Side-chain recognition between a minibinder and a DUF4440 domain

A tryptophan offered its broad indole ring from one strand of the target, a DUF4440 domain-containing protein from Actinomycetes. Neighbouring strands and loops completed the site for a 72-residue minibinder. All structures and binding outcomes described here came from computation, and none was measured.

Target sequence: MSDPADIEQLNTLNTAFIEACRLGSWPGLRKLLSDWFRYVDGTTGQMWDMAEYIADLEAHPDPTLRIDQVIIHMAGDTAGVTARTSNRSGTHNRYLDVYAREPSGWRCVQACVWPTQA

Starting binder sequence: QPFDFDADSQRALDNMISSLEQSLEAAAAFARQLRSSSSSSSSSSSSSRRRRRRRRLIRRLIAALRRFFRQQ

Predicted structure:
Amino acid sequence: MSDPADIEQLNTLNTAFIEACRLGSWPGLRKLLSDWFRYVDGTTGQMWDMAEYIADLEAHPDPTLRIDQVIIHMAGDTAGVTARTSNRSGTHNRYLDVYAREPSGWRCVQACVWPTQA
Amino acid sequence: QPFDFDADSQRALDNMISSLEQSLEAAAAFARQLRSSSSSSSSSSSSSRRRRRRRRLIRRLIAALRRFFRQQ
């Protein structure tokens, strides 16, 4: 059963995450990510730790990034947030970000991105 | 809730589960090393509780992702 306050918070976190990607800005992400966060390339399975992920984010700002079809799936103290992304360069992806409720609040534990068709 | 069932999405979910399984195994291996040391200073009760909570969380995340596959 989904708590409306949790859904609202996860939407806010998702929006902040996307804005950080648009700007290539790590300071906004510091509170969003779990200490043991891992990024997974959805196509290859390659894993990056937090430092590697942040370096890539800062190197590749994407100011035209847009999302749609945001879906939040809750499972107790865990949640998945998925959406399609697109940008003006014609890149189309989907992501699935996994969050867990920690004592300090919801934290993203895993993010995964893979290409899609428009 | 619509979620794309195509091969790329399935591959991505499989990769996410594999990543969590690797993290769980690494955490379990580290815990075994600490126990075999019998008196490691890194084995404080606060650190041990945090590591156990993390492993339990990883297991819950794997289970949640597998249920997501089944709902599709």

That tryptophan, W114, lay against the binder's first helix, while the binder's third helix reached from the target's W36 to its V98. Each candidate was built from, and compared with, the parent sequence, meaning the best design up to that point.

The L13I candidate seemed, by prediction, to bind about as strongly as the parent sequence. L13, in the first helix, had no consistent partner, whereas isoleucine rested against the target's L96. This hydrophobic contact brought no evident advantage, and the substitution was not kept.

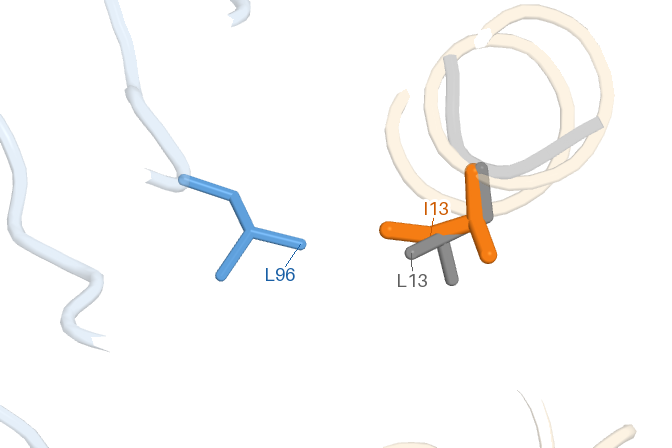
L13I beside the target's L96, with the old side chain gray, the new one orange and target residues blue. The close-ups each come from a single predicted structure, whose polar contacts are dashed; the text follows the consensus of the predictions, so the two can differ.

With M16E, predicted affinity fell far below that of the parent sequence. The first-helix methionine had packed against the target's L96, Q110 and C112, and its backbone had hydrogen-bonded to Q110. The variant could not be placed reliably. Glutamate probably suited this largely nonpolar patch poorly, since a carboxylate is costly to remove from water.

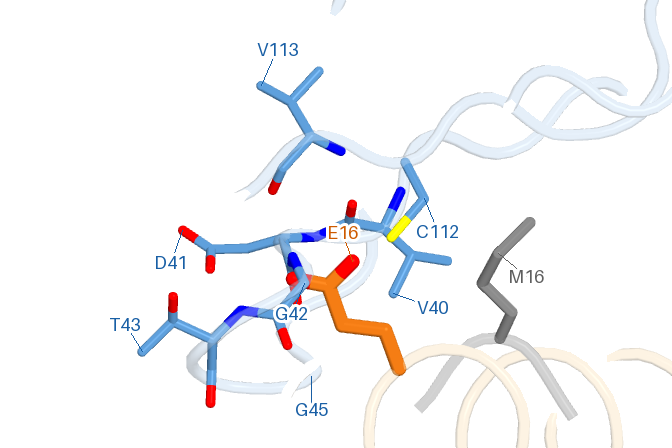
M16E overlaid on the earlier pose, with the target's V40, D41, G42, T43, G45, C112 and V113.

L13D was expected to weaken the complex greatly. No dependable binding arrangement emerged, although the leucine had lacked a steady target contact. As isoleucine was tolerated, the position may have needed hydrophobic character, either near the target's L96 or to support the binder's own fold.

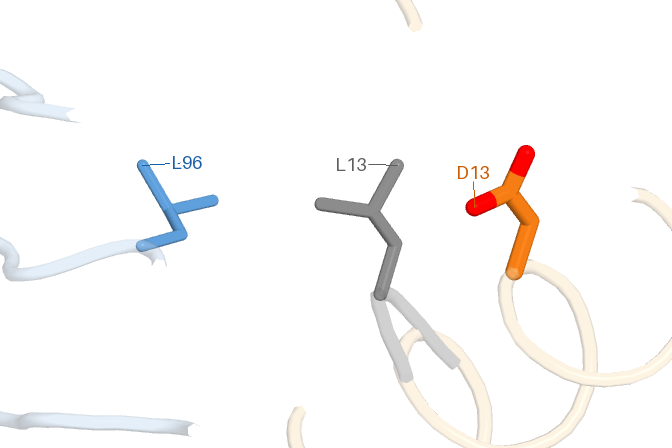
L13D superposed on the earlier pose, near the target's L96.

One would have expected the R54V variant to bind much more weakly than the parent sequence. R54, in the third helix, had lain against the target's W36, close to the like charge of the target's R38. Valine removed that charge and still touched W36, but the backbone hydrogen bond from the binder's M16 to Q110 disappeared. A short, branched side chain may have covered the ring less well or unsettled the helix.

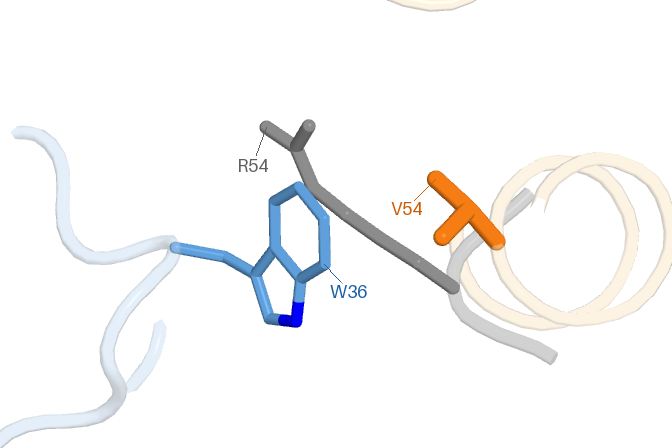
R54V and the target's W36.

The candidate combining A12L and Q22E appeared in the model to bind far less strongly. The binder's A12 had fitted against the target's G42 and W114, while Q22 only grazed M47. The variant's position on the target was uncertain. Crowding by leucine was plausible, but its effect could not be separated from that of the added charge.

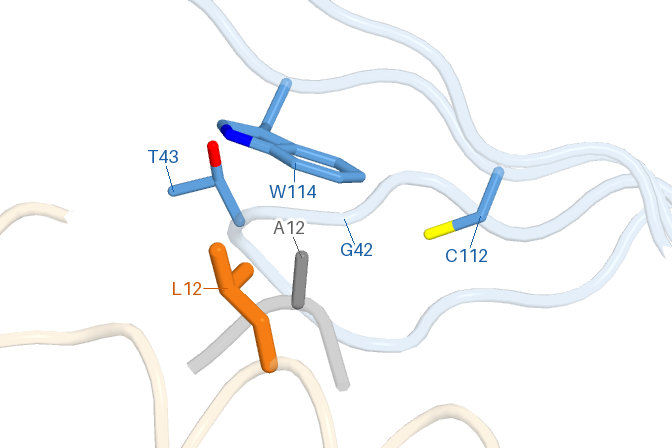
A12L with the target's G42, T43, C112 and W114.

With F3T, computed affinity stayed near that of the parent sequence. F3, in the binder's opening loop, had leaned on the target's T82, and threonine found no lasting partner. The aromatic contact therefore seemed dispensable, but with nothing gained, phenylalanine stayed.

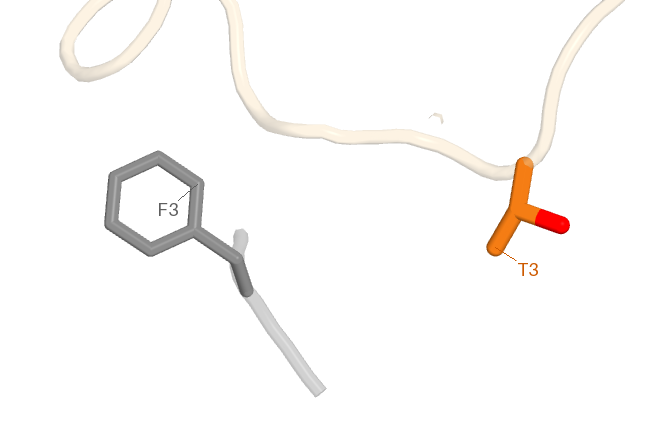
F3T, with the old binder laid onto the new pose and no target residue near enough to draw.

L61F was predicted to weaken the complex severely. This third-helix leucine had nestled among the target's T78, V98 and V109, and the variant had no trustworthy pose. Because both side chains are hydrophobic, shape was the likely difficulty: a rigid, wider ring may not have fitted the space.

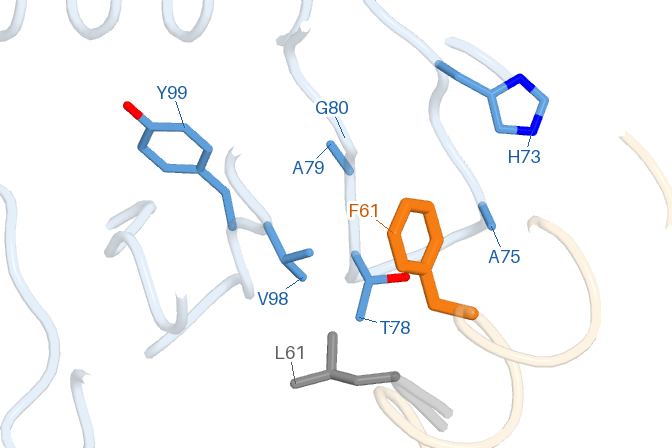
L61F amid the target's H73, A75, T78, A79, G80, V98 and Y99.

A variant carrying N15D and L20Q would have been expected to bind much more weakly. In the first helix, N15 had hydrogen-bonded to the backbone of the target's G42 and packed against G45, while L20 had rested on Q110. The altered contacts could not be modelled with confidence. Aspartate lacks asparagine's side-chain donor and glutamine is more polar than leucine, so either could have contributed.

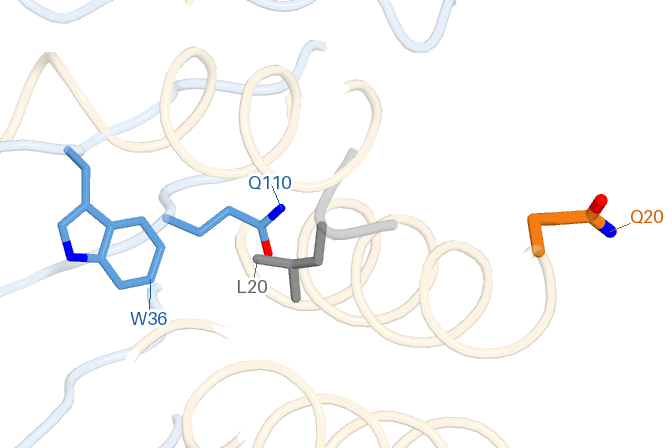
L20Q overlaid on the earlier pose, with the target's W36 and Q110.

The S19H candidate seemed to bind about as well as the parent sequence in the prediction. The first-helix serine had touched the target's M47; histidine also reached R38 and V40, and the binder's F68 met the target's L96. There was evidently room for a ring, but the wider contact brought no clear benefit and was not carried forward.

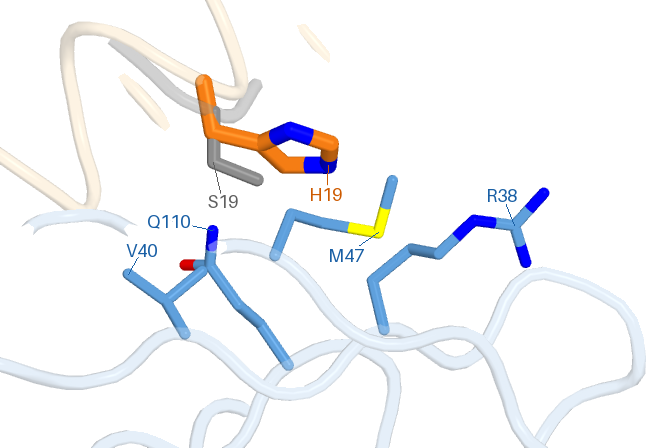
S19H with the target's R38, V40, M47 and Q110.

With L20R and I58V together, modelled affinity was sharply diminished. The binder's L20 had packed against the target's Q110, and I58, in the third helix, against W36. No reliable complex was obtained. A charge replacing leucine or reduced coverage of the tryptophan might have been responsible, but neither was tested alone.

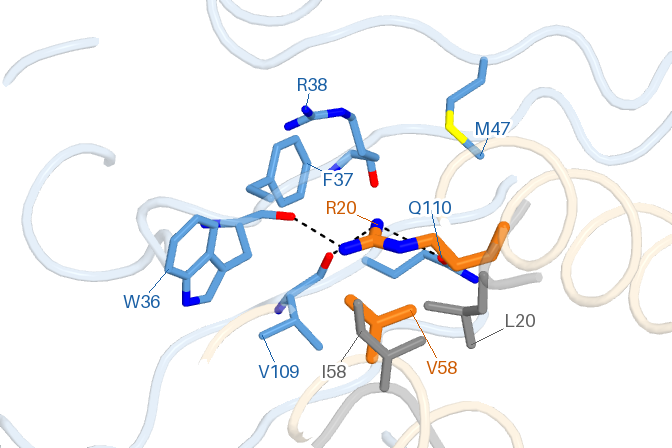
L20R and I58V with the target's W36, F37, R38, M47, V109 and Q110.

A12W was expected to destabilize the complex greatly. Alanine had placed just a methyl group against the target's G42 and W114, and the variant found no convincing pose. Together with the earlier leucine candidate, this suggested that the helix approached too closely here to admit a large side chain.

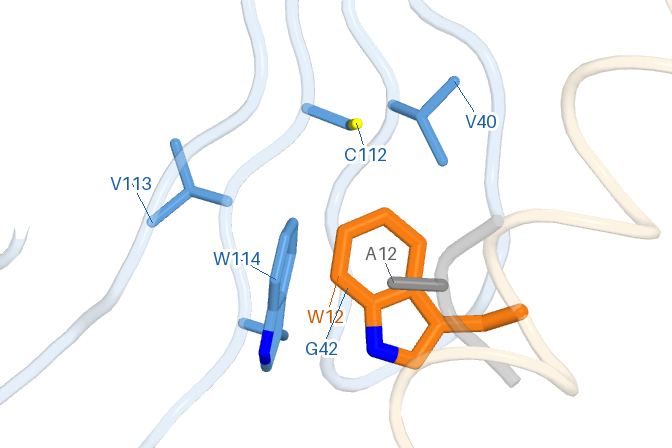
A12W with the target's V40, G42, C112, V113 and W114.

One would have expected far weaker binding from R11L combined with L65D. The binder's R11, in the first helix, had packed against the target's T43 and hydrogen-bonded to its backbone; L65, in the third, had brushed L96, V98 and Q110. The variant's placement was unresolved. Losing the hydrogen bond and bringing a carboxylate near nonpolar residues were both possible causes.

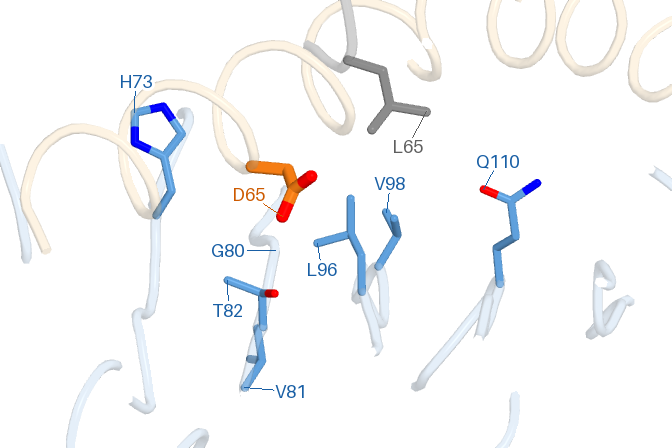
L65D superposed on the earlier pose, with the target's H73, G80, V81, T82, L96, V98 and Q110.

The L65G candidate appeared to bind far less strongly in the computation. It had no dependable pose, although the leucine's contacts with the target's L96, V98 and Q110 had been light. Glycine, like aspartate, removes hydrophobic bulk and favors helices poorly, so L65 may have supported the binder's structure as well as the interface.

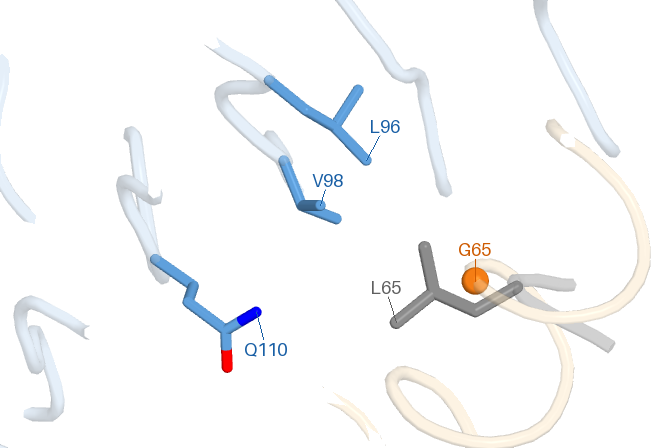
L65G with the target's L96, V98 and Q110.

With Q1I and N15S, predicted affinity dropped steeply. Neither residue at the binder's first position held a target contact. Serine at position 15 lost the hydrogen bond to G42 and only skimmed the target from D41 to G45. The binder's A64 gained contact with T78, but M16 lost its backbone bond to Q110. Serine may have been too short, though Q1I could also have mattered.

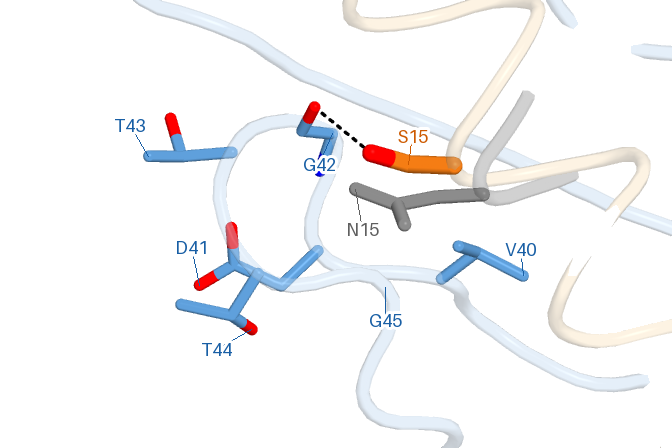
N15S alongside the target's V40, D41, G42, T43, T44 and G45.

A7P together with N15Y was expected to strengthen the complex. Position 7, in the first helix, had no steady target partner as alanine or proline. Tyrosine gave up the hydrogen bond to the target's G42 but spread across G42, T43, T44 and G45, and the binder's L65 settled against V98. A flat ring plausibly suited the backbone exposed by these glycines, although neither substitution could be credited alone. Both entered the parent sequence.

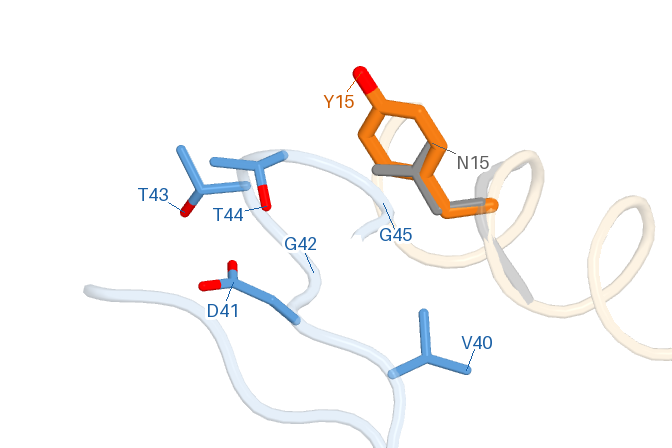
N15Y alongside the target's V40, D41, G42, T43, T44 and G45.

One would have expected the Q1N variant to bind more tightly than this new parent sequence. Neither glutamine nor asparagine engaged the target steadily. Elsewhere, the binder's P2 gained packing against the target's I71 and R94, and F68 against M74. Any benefit was presumably indirect, as contacts at position 1 did not explain it. The substitution was kept.

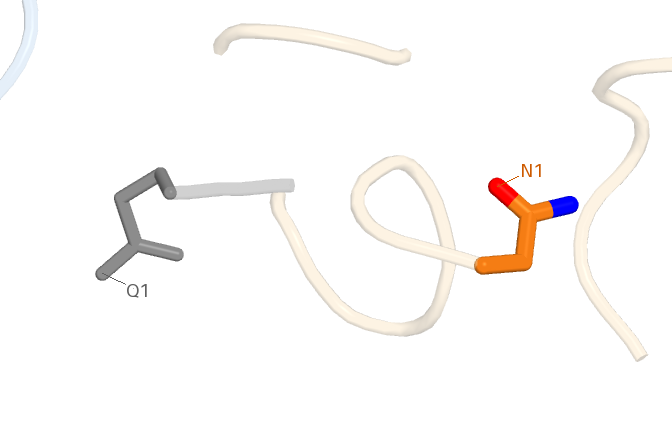
Q1N, with the old binder laid onto the new pose and no target residue within drawing range.

The best design overall thus carried Q1N, A7P and N15Y. It had a confidently modelled interface and was predicted to bind better than the starting design.

Final binder sequence: NPFDFDPDSQRALDYMISSLEQSLEAAAAFARQLRSSSSSSSSSSSSSRRRRRRRRLIRRLIAALRRFFRQQ

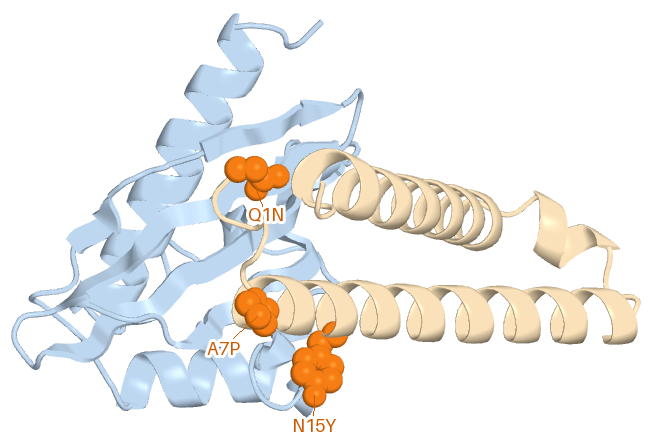
The whole final complex, with the target pale blue, the binder pale orange and side chains that differ from the start as orange spheres.

On the binder's first helix, the predictions favored a small residue at position 12 against the target's G42 and W114, methionine at 16 against L96, Q110 and C112, and a hydrophobic residue at 13. Tyrosine at 15 across the target's G42 to G45 and leucine at 20 beside Q110 were supported only by paired substitutions. The binder's S9 hydrogen-bonded to W114, though it was never varied.

On the third helix, the predictions favored arginine over valine at 54, sharing the target's W36 with the binder's I58, and leucines at 61 and 65 against V98. Untested support came from the binder's R60, salt-bridged to D77, and its F68 and F69 against H73. Positions 3 and 19 tolerated change. The choices to avoid, by these predictions, were bulk at 12, phenylalanine at 61, acidic residues at 13 or 16, and glycine at 65.